Engineer: The target is the IPT/TIG domain of mouse Plexin-A4: LTLADLKPNRGPMSGGTQVTITGTNLNAGSNVVVMFGSQPCLFHRRSPSYIICNTTSSEEVLDMKVTVQVDRARIRQDLVFQYV

The starting design is a 94-residue minibinder: SRIYRRIKSKIKTLKYLKTRTKNTTVTKNIKTIITILKNYLKTKKKIKTTTKKTIIKSLKKILTKTKNTTLYIIARPFYKNIKKLLKKIKTTPS

Structure prediction before any mutation:
């Protein structure tokens, strides 16, 4: 399981941005959770090469670390989503 | 306004959690919070202190029941974030 990129990597504080996270082996496991800092990116769909999710609101303009967890496996990469 | 947009986003997160859980206690407590928040969006009137306490109590039950699941990753920061949001909602004395 690897994460390569996310598009877009920026979106409004109000949330509702559809984000595509690309990588490898992303359809493994049963339970997927995506977090941008403390805010969930609400899972929509995935394939072996991508996860699609929708952002939720943030109270601040901040760079948020992207965390993807599939079942018990936590994937840490140098990916950031910026709320603007 | 921003407060109403933030509440709508919290309702979306709660609905998402509801689709992901099989635990009936979690589902019941999610529904309680959604009902309160939807009524607030409809009326836009001040809410009672006891109503805020009901939201917090339901959130604590959700946290307890989700602790050993992947849903806790969403639920724990959600609890902290909604507590901050509740401070911004205007309250009537109970």
């Amino acid at each position: 399981l690897t994460l390569a990129d996310l598009k877009p990597n920026r979106g409004p504080m109000s949330g509702g941005t559809q984000v595509t996270i690309t990588g490898t082996n992303l359809n493994a496991g049963s339970n997927v959770v995506v977090m941008f800092g403390s805010q969930p990116c609400l899972f929509h769909r995935r394939s072996p090469s991508y996860i699609i999710c929708n952002t939720t609101s943030s109270e601040e303009v901040l760079d948020m670390k992207v965390t993807v967890q599939v079942d018990r496996a936590r994937i840490r990469q140098d990916l950031v989503f910026q709320y603007v | 306004s921003r407060i109403y947009r933030r509440i709508k986003s919290k309702i979306k997160t709660l609905k998402y959690l509801k689709t992901r859980t099989k635990n009936t206690t979690v589902t019941k407590n999610i529904k309680t919070i959604i009902t309160i928040l939807k009524n607030y969006l409809k009326t836009k009137k001040k809410i009672k202190t006891t109503t805020k306490k009901t939201i917090i109590k339901s959130l604590k039950k959700i946290l307890t029941k989700t602790k050993n699941t992947t849903l806790y990753i969403i639920a724990r920061p959600f609890y902290k974030n909604i507590k901050k949001l509740l401070k911004k909602i205007k309250t009537t004395p109970s």

Where do they meet?

Analyst: Binder helices 1 and 4 cover target strands bearing Val33, Met35, Pro40, Leu42 and Phe43, and a target loop containing Ser57 and Glu59. Every structure and binding outcome here comes from computation, not experiment.

Engineer: The first round changes binder Arg6 to Thr and Ile73 to Tyr. What happens?

Analyst: Arg6, in helix 1, forms a salt bridge with target Glu59, while Ile73, in helix 4, rests on target Val33, Met35 and Gln69. The pair is predicted to boost binding and becomes the running best. Thr6 only grazes the target and Tyr73 keeps just target Gln69, but binder Lys10 gains a hydrogen bond to target Gln39, which may compensate.

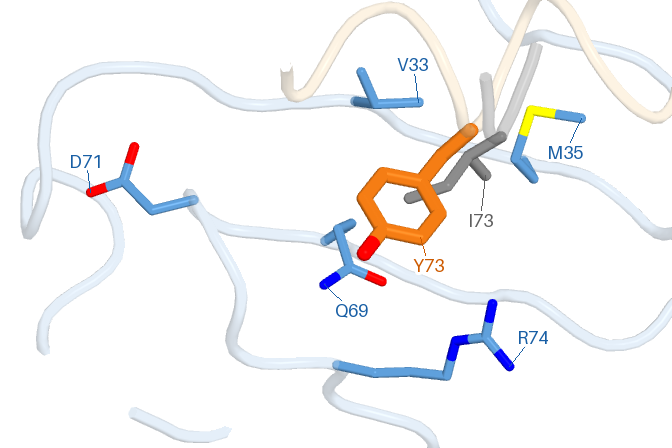
Binder Ile73 to Tyr near target Val33, Met35 and Gln69, with the old side chain gray, the new one orange and target residues blue. In every panel, a dashed line is a polar contact in that particular model; the description keeps to bonds found in a majority of the models.

Engineer: What about binder Thr6 to Lys, Arg20 to Tyr and Ile74 to Val?

Analyst: Thr6 and Arg20 skim the surface, whereas Ile74 sits against target Val33 and Pro40. The modelled interaction gets much weaker, so the running best stands. No reliable pose emerges to show why.

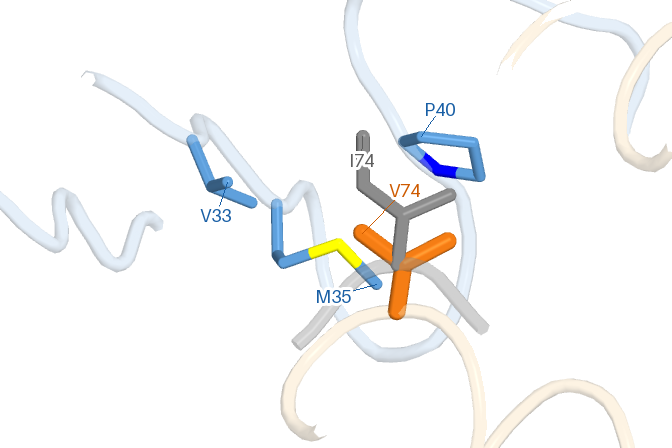
Binder Ile74 to Val beside target Val33, Met35 and Pro40.

Engineer: And binder Tyr16 to Asn with Pro77 to Val?

Analyst: Tyr16 lies on target Leu42 and Phe43, and Pro77 on target Met35 and Ser38. This is predicted to diminish binding greatly and is dropped. The binder's placement becomes uncertain; losing aromatic cover over a hydrophobic patch is one possible cause.

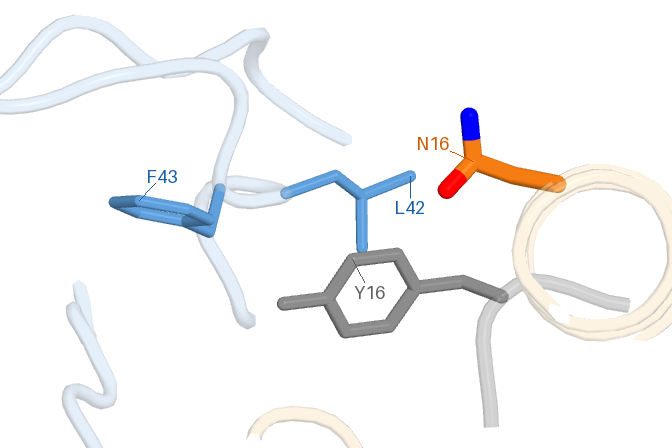
Binder Tyr16 to Asn beside target Leu42 and Phe43.

Engineer: How do binder Thr6 to Phe, Thr19 to Lys and Thr92 to His fare?

Analyst: Thr6 brushes target Ser57 and Glu59; the others make no lasting contact. The modelled interaction gets much stronger, and all three carry forward. Phe6 spreads across target Met13, Ser14, Ser57, Ser58 and Glu59, and binder Lys10 adds hydrogen bonds to target Ser57. The ring plausibly helps by bridging two loops, though its effect is not isolated.

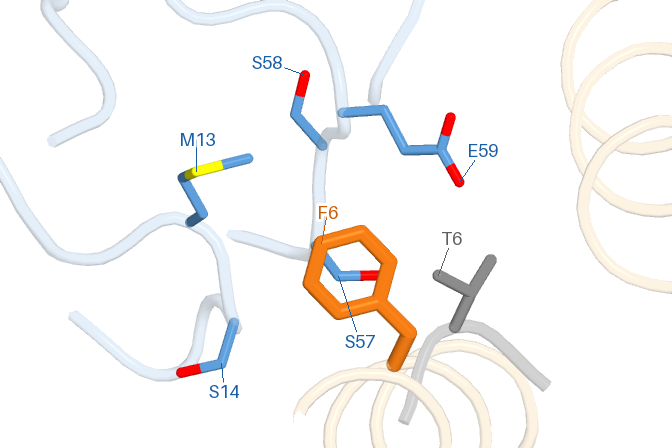
Binder Thr6 to Phe among target Met13, Ser14, Ser57, Ser58 and Glu59.

Engineer: What follows from binder Phe6 to Thr with Ser9 to Lys?

Analyst: Phe6 spans those loops, and Ser9 hydrogen-bonds to the side chain and backbone of target Ser57. Predicted binding diminishes sharply, and neither is kept. There is no dependable pose, but removing the ring and crowding a small polar site could both hurt.

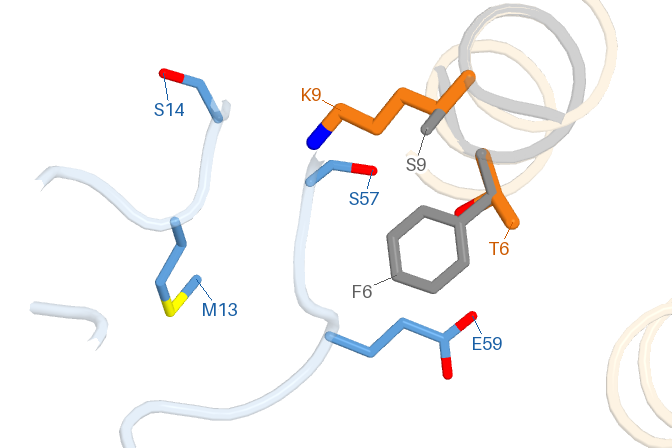
Binder Phe6 to Thr and Ser9 to Lys near target Met13, Ser14, Ser57 and Glu59, with the old binder overlaid on the new pose.

Engineer: Next come binder Lys8 to Arg, Tyr73 to Ile and Leu85 to Phe.

Analyst: Only Tyr73 contacts the target, lightly, at Val33, Met35, Gln69 and Arg74. The modelled interaction gets much weaker, leaving the running best unchanged. Ile73 settles onto the strands and Phe85 grazes target Glu59, but binder Arg5 and Phe6 lose their hold on the target's Met13 and Ser14 loop, which may explain the drop.

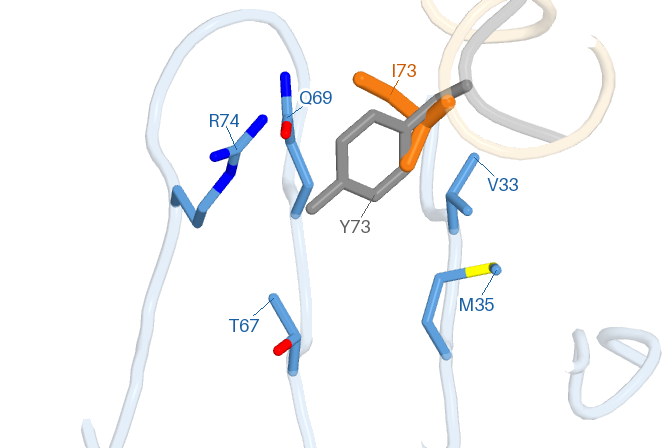
Binder Tyr73 to Ile near target Val33, Met35 and Gln69.

Engineer: What of binder Thr25 to Ile and Lys84 to Arg?

Analyst: These positions, in helices 2 and 4, have no stable target contact. Predicted binding is essentially unchanged, and neither is retained. Arg84 forms a salt bridge with target Glu59, perhaps adding little because exposed charges are already well hydrated.

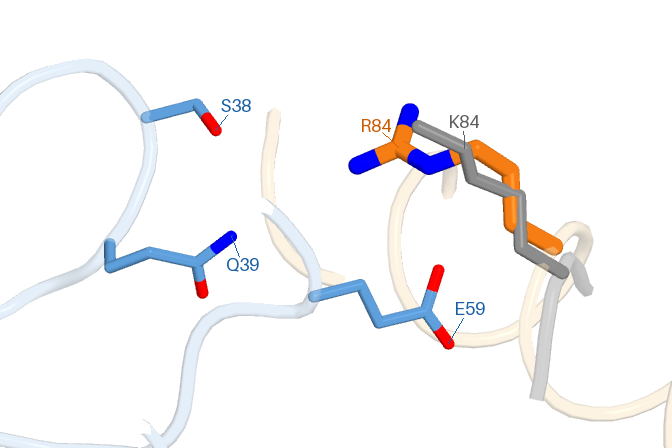
Binder Lys84 to Arg near target Ser38, Gln39 and Glu59.

Engineer: And binder Phe6 to Arg, Lys38 to Glu and Tyr73 to Ile?

Analyst: Phe6 covers both loops, Lys38 is off the interface, and Tyr73 skims the strands. The set is predicted to diminish binding and is discarded. Arg6 pairs with target Glu59 and Ile73 fits against the strands, but binder Lys10 loses hydrogen bonds to target Gln39 and the Ser57 backbone. A salt bridge seems a poor substitute for the ring's broad contact.

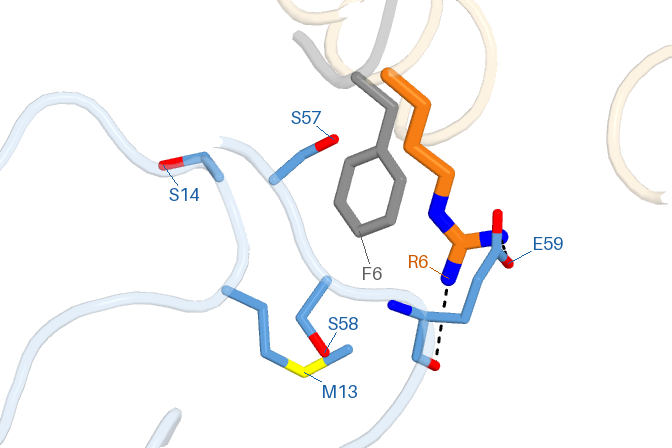
Binder Phe6 to Arg near target Met13, Ser14 and Glu59.

Engineer: How about binder Ser9 to Asn with Tyr73 to Trp?

Analyst: Ser9 holds target Ser57, while Tyr73 makes only glancing contact. The modelled interaction gets far weaker, so both are dropped. Asn9 preserves the hydrogen bonds and Trp73 leans on target Gln69 and Arg74. However, binder Lys10 releases target Gln39, and binder Ile74 leaves target Val33. The larger side chains may disturb how the helices sit.

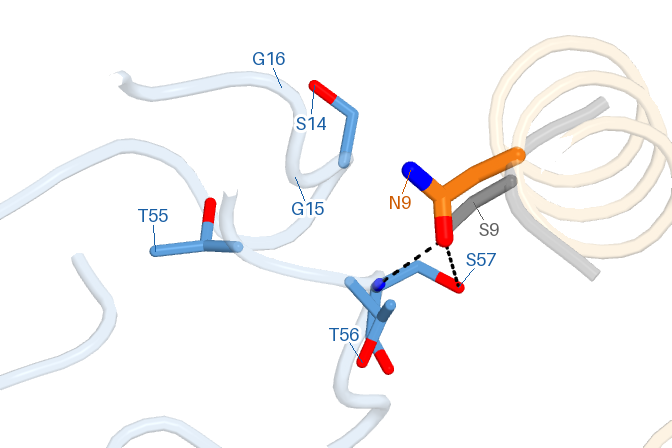
Binder Ser9 to Asn near target Ser14, Thr56 and Ser57.

Engineer: This round changes binder Lys10 to Gln, Thr13 to Ile and Thr70 to His.

Analyst: Lys10 hydrogen-bonds to target Gln39 and Ser57, Thr13 brushes target Pro40, Leu42 and Thr56, and Thr70 meets target Asn31. Predicted binding stays about level, and the running best remains. Ile13 presses on target Pro40 and Thr56, and His70 adds target Val33, while Gln10 loses the hydrogen bonds and binder Phe6 leaves target Met13 and Ser14. Gains and losses may cancel.

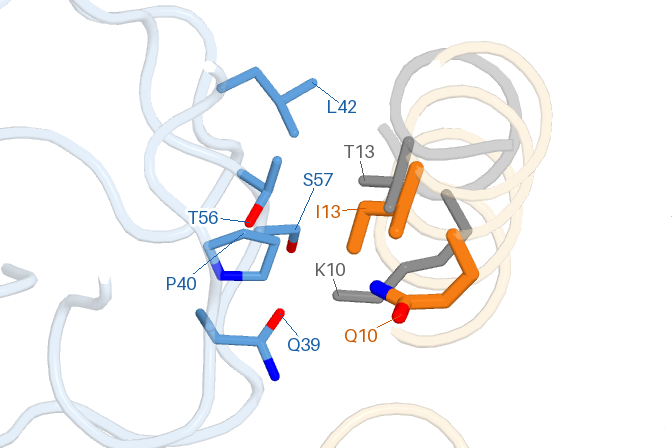
Binder Thr13 to Ile and Lys10 to Gln near target Gln39, Pro40, Thr56 and Ser57.

Engineer: What if binder Thr13 to Ile comes with Phe6 to Thr and Asn81 to Tyr?

Analyst: Thr13 touches lightly, Phe6 bridges the loops, and Asn81 hydrogen-bonds to target Gln39. The combination is predicted to diminish binding greatly and is set aside. Ile13 makes the same contacts as before, while Thr6 and Tyr81 both hydrogen-bond to target Glu59. Those bonds probably cannot replace what the ring and Asn81 supply.

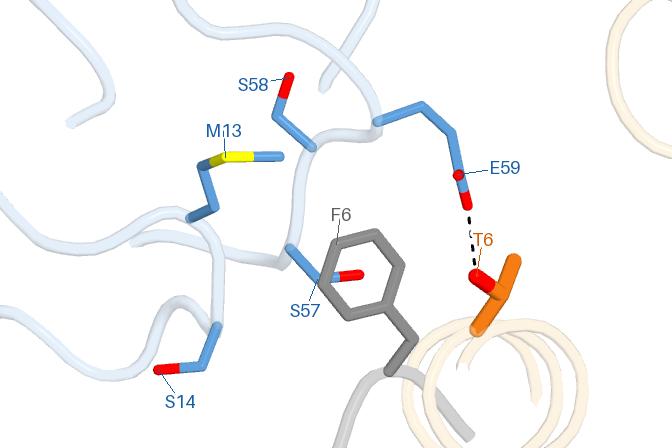
Binder Phe6 to Thr near target Met13, Ser14, Ser57 and Glu59.

Engineer: And binder Thr24 to Lys with Tyr73 to Ile?

Analyst: Thr24, in helix 2, has no regular target partner, and Tyr73 only skims the strands. The modelled interaction gets stronger, giving a new running best. Lys24 stays off the interface, while Ile73 nestles against target Val33, Met35 and Gln69 with no contacts lost elsewhere. A branched hydrophobic side chain likely suits this patch, although earlier rounds show that accompanying mutations matter.

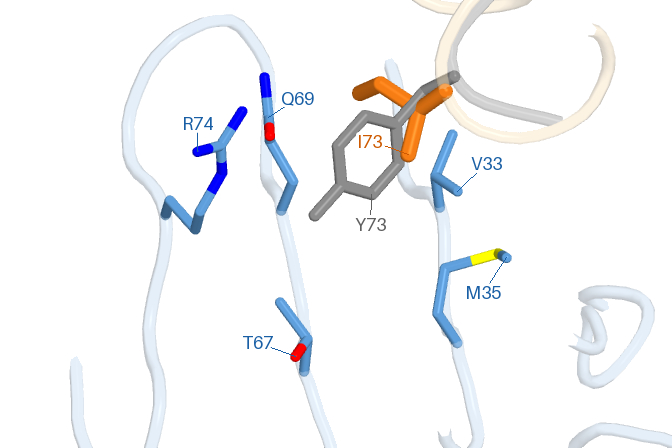
Binder Tyr73 to Ile beside target Val33, Met35 and Gln69.

Engineer: What do binder Thr32 to Ile and Thr64 to Lys do?

Analyst: The threonines, in helices 2 and 3, do not engage the target. Predicted binding hardly moves, and neither mutation is kept. The replacements make no lasting contact either, which probably explains it.

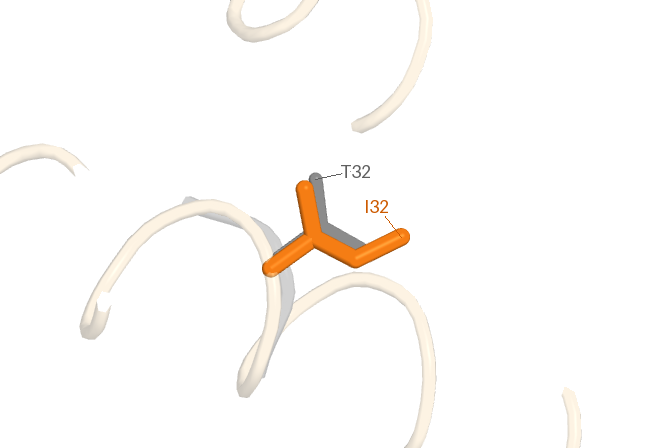
Binder Thr32 to Ile, with no target residue near enough to draw.

Engineer: What about binder Lys10 to Trp, Ile73 to Tyr and Lys90 to Tyr?

Analyst: Lys10 links target Gln39 and Ser57, Ile73 covers its strand patch, and Lys90 lies in a loop off the interface. The modelled interaction gets much weaker, and the running best holds. The pose shifts: Trp10 keeps only a bond to target Ser57, Tyr73 trades target Gln69 for Pro40, and binder Phe6 loses target Ser58 and Glu59. Added bulk on both helices may force the move.

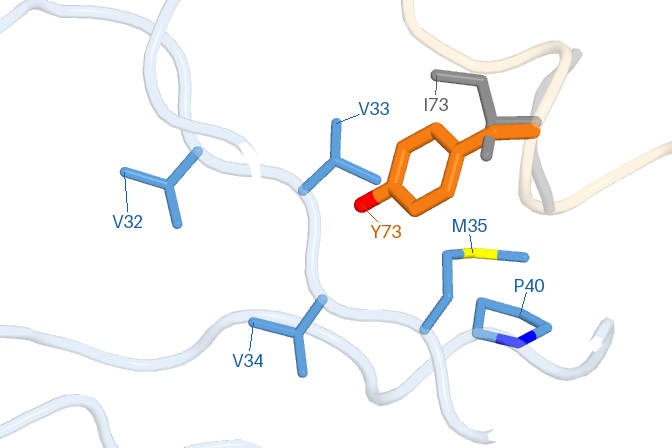
Binder Ile73 to Tyr near target Val33, Met35 and Pro40, with the old binder overlaid on the new pose.

Engineer: Which design is best overall?

Analyst: The one carrying Arg6 to Phe, Thr19 to Lys, Thr24 to Lys and Thr92 to His. Its interface is confidently modelled, and its predicted binding is much stronger than the starting design's: SRIYRFIKSKIKTLKYLKKRTKNKTVTKNIKTIITILKNYLKTKKKIKTTTKKTIIKSLKKILTKTKNTTLYIIARPFYKNIKKLLKKIKTHPS

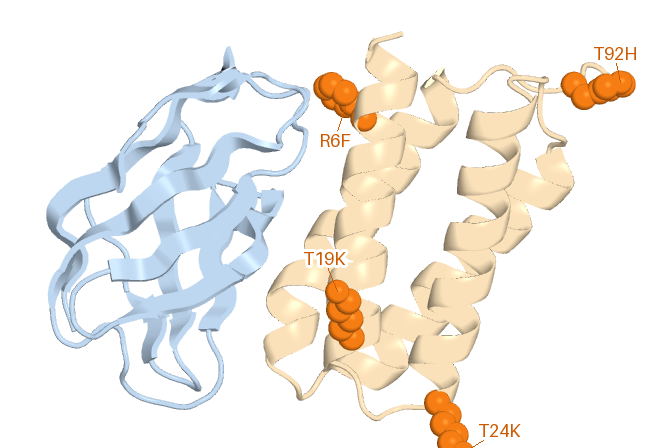
The final complex, with the target pale blue, the binder pale orange and side chains that differ from the start as orange spheres.

Engineer: So what does this target want?

Analyst: On binder helix 1, the predictions favor aromatic Phe6 across the two target loops, small polar Ser9 at target Ser57, Lys10 donating hydrogen bonds to target Gln39 and Ser57, and Tyr16 over target Leu42 and Phe43. On helix 4, they favor branched hydrophobic Ile73 and Ile74 around target Val33, with Asn81 bonding to target Ser38 and Gln39, and Lys88 pairing with target Glu59. They argue against trading Phe6 for polar contacts, or enlarging position 73 along with 9 or 10. Since every round combines mutations, each preference remains an inference.